# Residue replacements in a minibinder against a Snodgrassella YadA family adhesin

The surface covered by the binder was a sheet of β-strands on a YadA family autotransporter adhesin from Snodgrassella. It was largely hydrophobic, rich in valine, alanine and glycine, with a tyrosine, a tryptophan and more polar flanking loops. A 67-residue minibinder laid five strands against it.

Target sequence: TNSTEGAVSVGDASKGVYRQITGVAAGTADTDAVNVAQLKGVDNQVSRINEYVNQINDNVHRVERRAYSGTAMAMALSGAYLPSLNGGEQTVGVGVGAYRGYGAIGVNYKAASKNGKITWGAGVSTTGKEVAVNSVLGFKW

Starting binder: ERERELILKTSDGQVISTRIVTDDDGNREVTIKAYDDDDDDDSVRVTITIYYDAEDDTVTMDIKEYN

Structure prediction before any mutation:
Amino acid sequence: TNSTEGAVSVGDASKGVYRQITGVAAGTADTDAVNVAQLKGVDNQVSRINEYVNQINDNVHRVERRAYSGTAMAMALSGAYLPSLNGGEQTVGVGVGAYRGYGAIGVNYKAASKNGKITWGAGVSTTGKEVAVNSVLGFKW
Amino acid sequence: ERERELILKTSDGQVISTRIVTDDDGNREVTIKAYDDDDDDDSVRVTITIYYDAEDDTVTMDIKEYN
């Protein structure tokens, strides 16, 4: 909103004169002056927003770590080679995965039925902080 | 009854163990655990137990996750 009348000056910048206006009540209308207490209220809100942004950043880093760790664990489980099984045999395999600075180890177990047509298994993987598991069932005919 | 055990450790003490017990009838119990090597059962994070019944040719599997 532009001035419709002249301006009121409380100082003179060419002379380095500046004055405070004291006793100002909190502004309520859009054209009212605000006081320092109102500005401090906004500053407190900004401080709370900064704290919340920091929490969001921490949460994003946690989600990122879990995603990359999960990828490494999946690679450890899926990358382990397991020998083909004859009927009644079983095998254990070991795998390692790494992704974006996260590493995981994994162990798979697989076994075949007596006639060799059904296989089953399970595996476990860990990064040291997280653990992942799988299970499998296979058929051939 | 035969028993085999495979233990995989990292240098920082993370362990995955696999224990396989087979009886004379061909039944098998497989236990896969992930834990910290702190010698405390409270450190176990996951246990998978697989039981194979050789007579029925059936498999049951139980997965327990801790913490």
């Amino acid at each position: 909103t532009n001035s419709t009348e002249g301006a009121v000056s409380v100082g003179d910048a060419s002379k380095g004169v500046y004055r405070q206006i004291t006793g100002v009540a909190a502004g309520t209308a859009d054209t009212d002056a605000v006081n320092v207490a109102q500005l401090k209220g906004v500053d407190n809100q900004v401080s709370r927003i900064n704290e919340y942004v920091n929490q969001i950043n921490d949460n994003v880093h946690r989600v990122e770590r879990r995603a990359y760790s999960g990828t490494a664990m999946a690679m450890a489980l899926s990358g382990a080679y397991l020998p083909s099984l004859n009927g009644g045999e079983q095998t254990v395999g070991v795998g390692v995965g790494a992704y974006r600075g996260y590493g995981a180890i994994g162990v798979n177990y697989k076994a075949a039925s007596k006639n060799g047509k059904i296989t089953w298994g399970a595996g476990v993987s860990t990064t040291g902080k997280e653990v992942a598991v799988n299970s499998v069932l296979g058929f051939k005919w | 009854e035969r028993e085999r055990e495979l233990i995989l450790k990292t240098s920082d003490g993370q362990v995955i163990s696999t224990r396989i017990v087979t009886d004379d009838d061909g039944n098998r119990e497989v236990t896969i655990k992930a834990y910290d090597d702190d010698d405390d059962d409270d450190s176990v994070r996951v246990t998978i137990t697989i039981y194979y019944d050789a007579e029925d040719d059936t498999v049951t599997m139980d997965i327990k996750e801790y913490n």

All structures and binding effects here were computed, and none was measured. Each round changed the template, meaning the best design so far. Residues numbered up to 67 below are the binder's, and higher numbers are the target's.

1. We began with Arg28→Thr in strand 3, where the arginine hydrogen-bonded to the target's Gln90 and lay against it. Our model estimated that the replacement diminished binding. No reliable pose emerged, but threonine was probably too short to reach the glutamine.

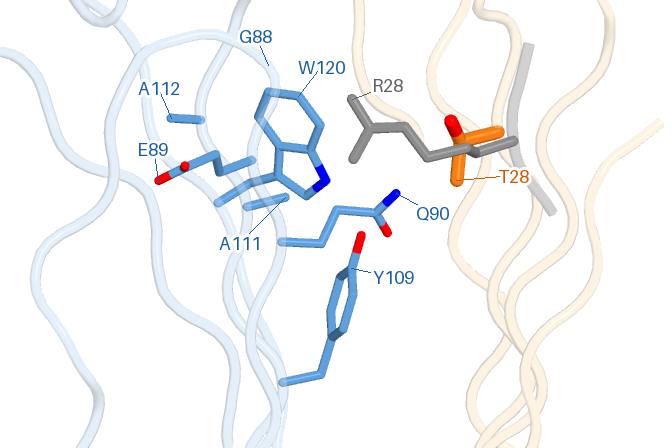
Arg28→Thr near target Gln90 and Tyr109, with the old side chain gray, the new one orange and target residues blue. Here and below, any dashes link polar atoms that lie close in one sampled model; some don't hold up in repeat predictions, and the text doesn't count them.

2. Next came Val30→Tyr, also in strand 3, where the valine rested on the target's Tyr109. With this replacement, predicted binding weakened. The binder could not be placed with confidence, and a second large ring may have crowded that spot.

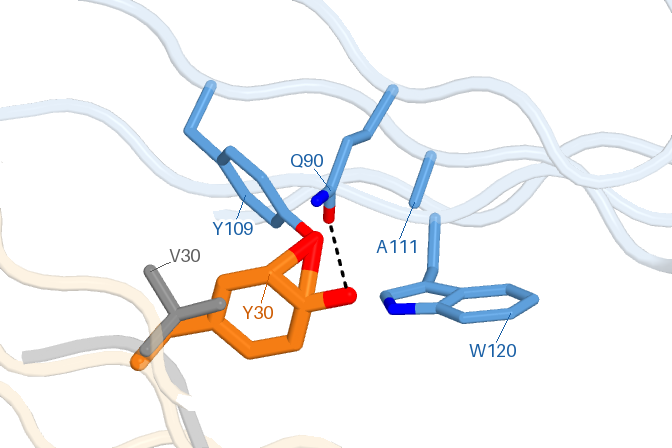
Val30→Tyr near target Gln90, Tyr109 and Trp120.

3. Thr18→Leu changed a strand 2 residue that only grazed the target's Val92 and Val107. When it was made, computed binding stayed about level, and the template was kept. Leucine packed against both valines, but the binder's Leu6 lost Val92, so gains and losses perhaps cancelled.

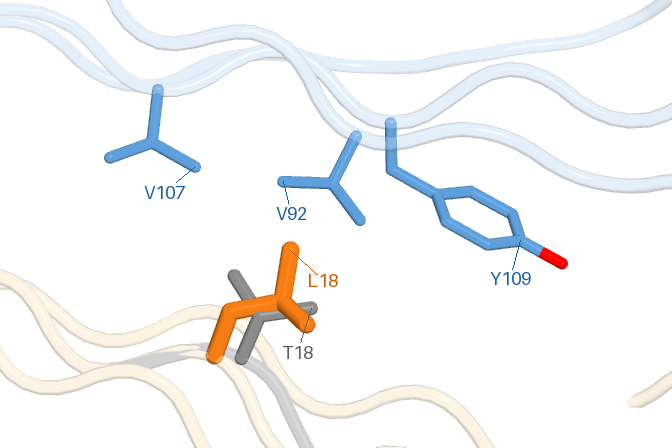
Thr18→Leu beside target Val92, Val107 and Tyr109.

4. This round paired Ile16→Trp with Val59→Arg. Ile16, in strand 2, sat among the target's Ile105, Gly106, Val107, Val124 and Thr126, while Val59, in strand 5, touched Trp120. Introducing the pair lowered predicted affinity and left the pose uncertain. Either the bulky ring or the new charge could have disturbed hydrophobic packing.

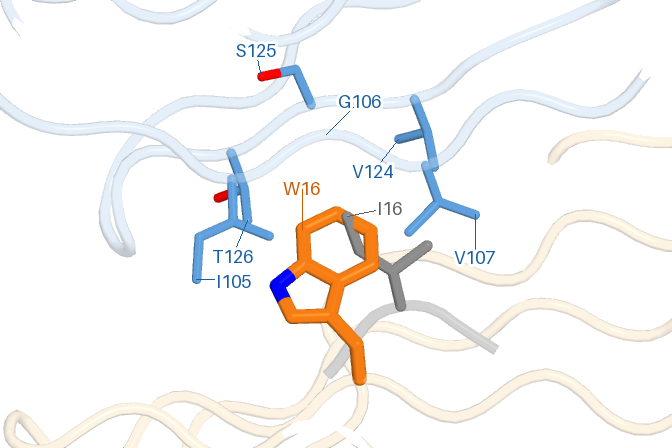
Ile16→Trp among target Ile105, Val107, Val124 and Thr126.

5. Met61→Ala shortened a strand 5 side chain that lay against the target's Ala122 and Ser135. Afterwards, the binder showed a loss in modelled affinity relative to the template. There was no dependable structure to inspect, though a lone methyl group likely left a gap.

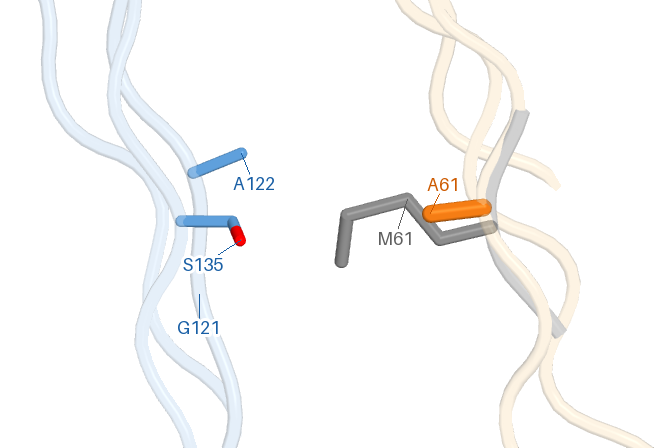
Met61→Ala opposite target Gly121, Ala122 and Ser135.

6. Ile50→Tyr came with Asp57→Glu. Ile50, in strand 4, contacted the target's Tyr109 and Trp120, and Asp57, in strand 5, just brushed Ser113. Our model estimated that the pair diminished binding, and it offered no trustworthy pose. Crowding among the aromatic rings was plausible, but the longer acid could also have contributed.

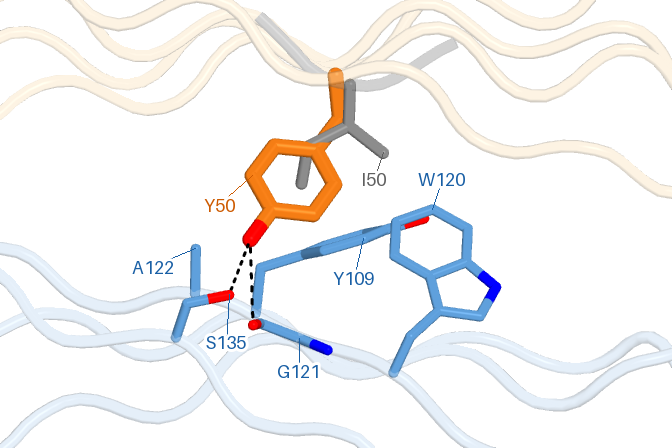
Ile50→Tyr near target Tyr109, Trp120 and Ala122.

7. Ile16→Leu returned to the isoleucine seated among the target's Ile105, Val107 and Val124. With leucine there, predicted binding held roughly steady, and the template stayed. Leucine kept the same partners, as one might expect of an aliphatic residue of equal size. Elsewhere, the binder's Arg28 gained a hydrogen bond to the backbone of Gly88, while Leu6 and Leu8 lost some packing.

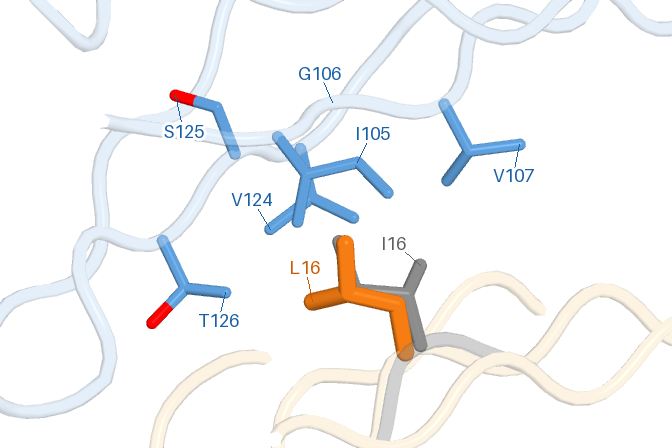
Ile16→Leu among target Ile105, Val107, Val124 and Thr126.

8. Ile16→Phe put a ring into that same aliphatic patch. When this replacement was made, computed binding went down, with no clear pose. Set beside leucine, the result suggested that size and shape mattered here as well as hydrophobicity.

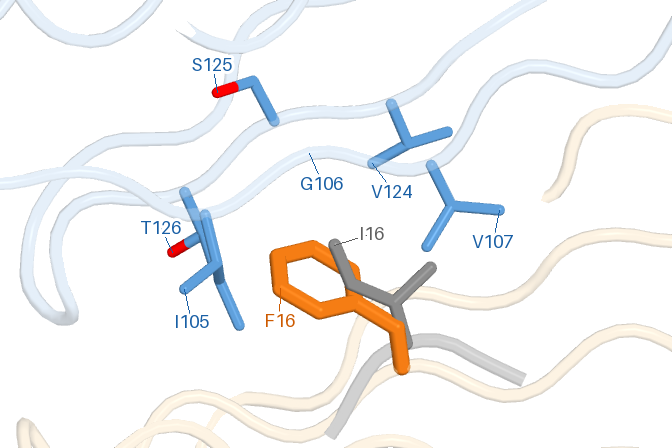
Ile16→Phe, overlaid on the template's pose, near target Ile105, Val107 and Val124.

9. Met61→Glu exchanged the methionine on the target's Ala122 and Ser135 for an acid. Introducing it raised predicted affinity, and this design became the template. Glu61 traded the packing for a hydrogen bond to Ser135. Given the alanine result, the position seemed to reward reach, especially with a tip that could accept a bond from a hydroxyl. The binder's Gln14 also gained hydrogen bonds to the backbone of Gly103 and Thr127, which may have helped, although Leu8 and Ile20 lost some packing.

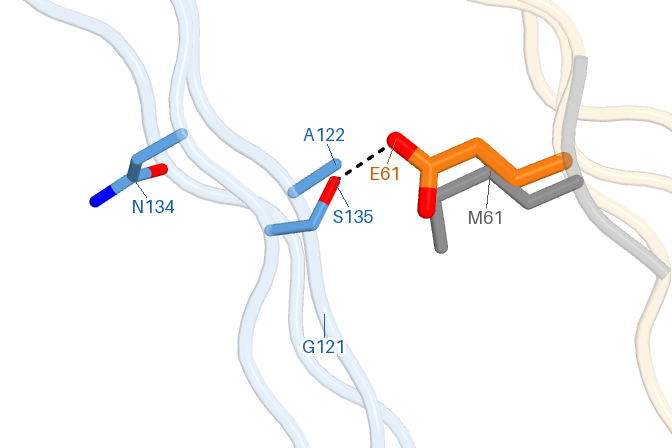
Met61→Glu opposite target Ala122, Asn134 and Ser135.

10. Val59→Pro altered the strand 5 valine that leaned on the target's Trp120. Afterwards, the binder showed a gain in modelled affinity, and Pro59 joined Glu61 in the template. Proline still lay on the tryptophan, while Gln14 gave up its new hydrogen bonds and returned to Gly128. These contacts did not explain the gain, though proline's rigid ring often sits well against aromatic side chains.

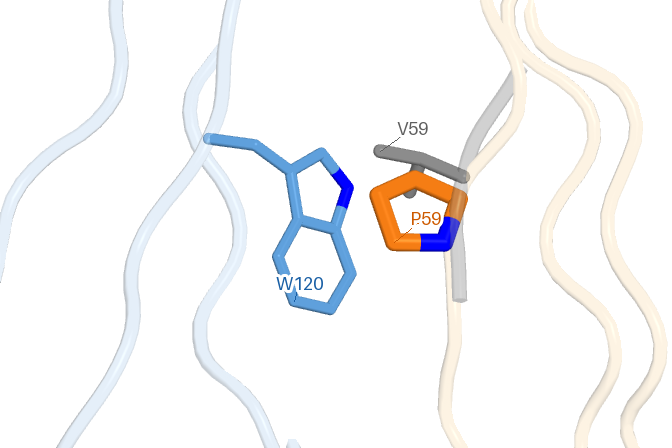
Val59→Pro beside target Trp120.

11. Ile16→Leu was now combined with Arg45→Phe. Ile16 still occupied the patch around the target's Val107 and Val124, and Arg45, in strand 4, hydrogen-bonded to the backbone of Lys129 and touched Val131. Our model estimated that the pair greatly diminished binding, leaving no credible pose. Phenylalanine's side chain cannot make that bond, which made it the likelier cause, but leucine had been tolerated only on an earlier template.

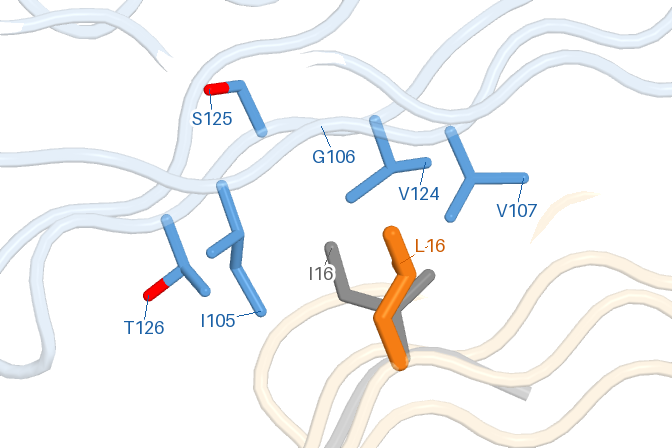
Ile16→Leu, overlaid on the template's pose, near target Ile105, Val107 and Val124.

12. Thr10→Trp came with Val30→Glu. Thr10, in strand 1, touched the target's Ile105, and Val30 rested on Tyr109. With both replacements, predicted binding weakened sharply and the binder's placement became uncertain. Added bulk at the first site or a partly buried charge at the second could have been responsible.

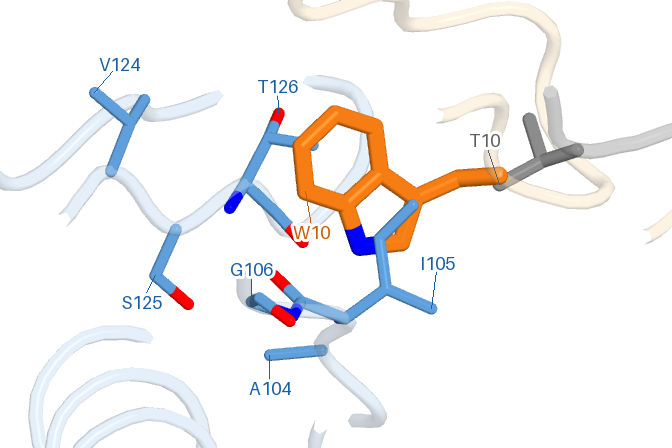
Thr10→Trp, overlaid on the template's pose, near target Ala104, Ile105 and Thr126.

13. Arg45→Asn shortened the residue that reached the target's Lys129 backbone and Val131. When it was made, computed binding went down. Asparagine held no lasting contact with the target, so polarity alone seemed insufficient without arginine's length.

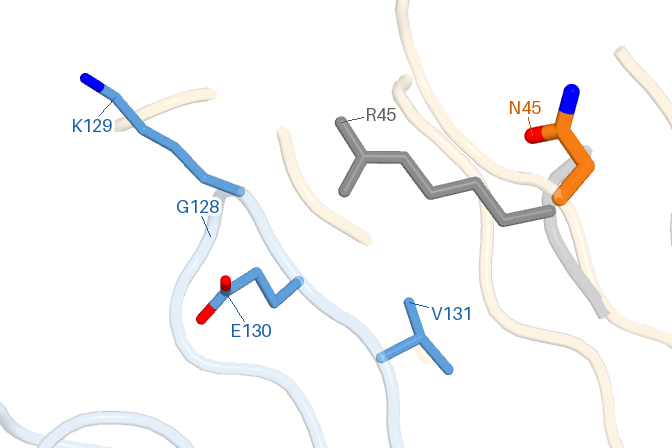
Arg45→Asn beside target Gly128, Lys129, Glu130 and Val131.

14. Tyr52→Arg replaced a strand 4 ring that lay against the target's Trp120. Introducing it lowered predicted affinity by a wide margin, and no convincing pose remained. Arginine can stack on tryptophan, but here a flexible, charged chain was apparently a poor substitute for an aromatic ring.

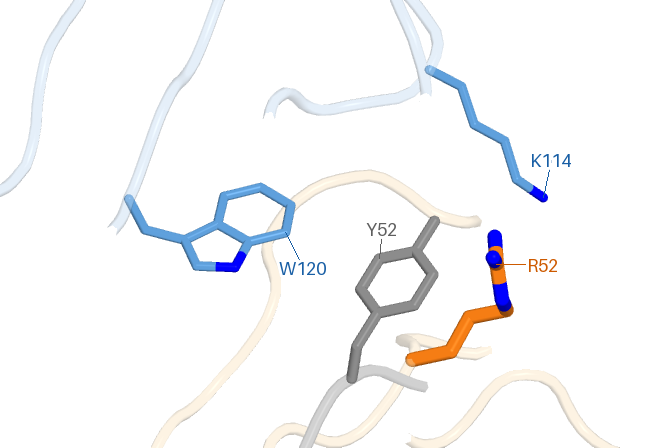
Tyr52→Arg, overlaid on the template's pose, near target Lys114 and Trp120.

15. Asp57→Thr changed an aspartate that, in this template, pressed against the target's Ser113 and Lys114 and hydrogen-bonded to the lysine's backbone. Afterwards, the binder showed a large loss in modelled affinity. The pose was unresolved, but neutral, branched threonine may have forfeited both that bond and an attraction to the lysine.

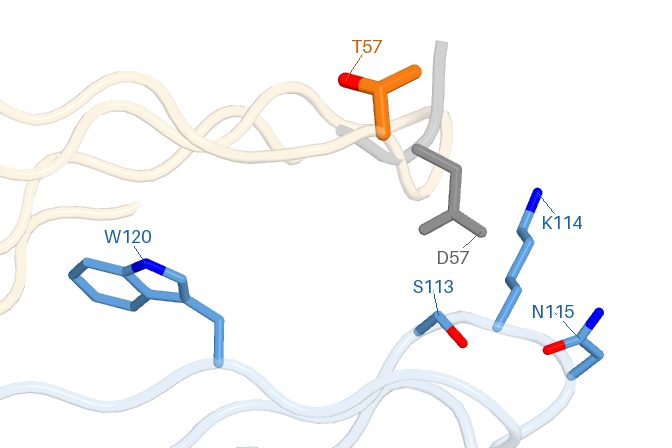
Asp57→Thr beside target Ser113, Lys114 and Asn115.

16. Arg4→Phe was paired with Asp12→Lys. Arg4, in strand 1, had no stable target contact, and Asp12, in a loop, only skimmed the target's Gly128. Our model estimated that the pair boosted binding, and both were kept. Phe4 lightly touched Val92, Lys12 had no steady partner, and Gln14 regained its packing on Ile105 and its bonds to the backbone of Gly103 and Thr127. The benefit may therefore have been indirect, and neither replacement could be credited alone.

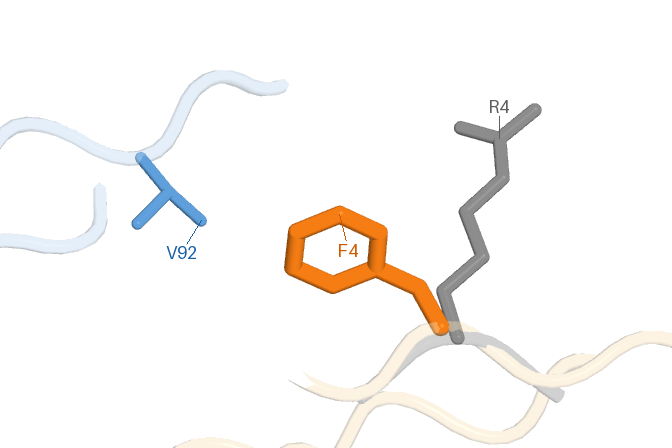
Arg4→Phe near target Val92.

The best design overall carried Arg4→Phe, Asp12→Lys, Val59→Pro and Met61→Glu. It was predicted to bind far better than the starting binder, through a confidently modelled interface.

Final binder: EREFELILKTSKGQVISTRIVTDDDGNREVTIKAYDDDDDDDSVRVTITIYYDAEDDTPTEDIKEYN

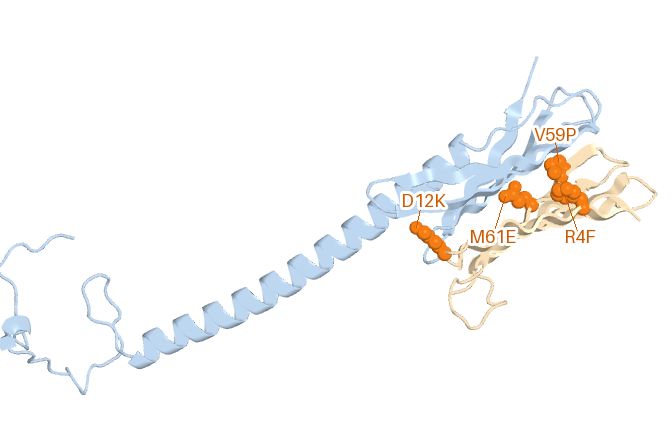
The final complex, with the target pale blue, the binder pale orange and side chains that differ from the start as orange spheres.

So what did this target want from a binder? At the centre, the predictions favored moderately sized aliphatic side chains: isoleucine or leucine at binder position 16, against the target's Ile105, Val107 and Val124, and valine at 30, against Tyr109. The binder's Val46, Ile48 and Ile50 extended that surface, though none was varied alone. Against the target's Trp120, the preference was for rings, with tyrosine at 52 and proline at 59.

Around this core, the predictions favored polar side chains that could reach a hydrogen-bond partner on the target: Arg28 to Gln90, Arg45 to the Lys129 backbone, Asp57 to the Lys114 backbone and Glu61 to Ser135. Phe4 and Lys12 were favored as a pair. The changes to avoid, by the same predictions, were aromatic bulk at 16 or 30, arginine at 52, threonine at 57, and short side chains at 28, 45 or 61.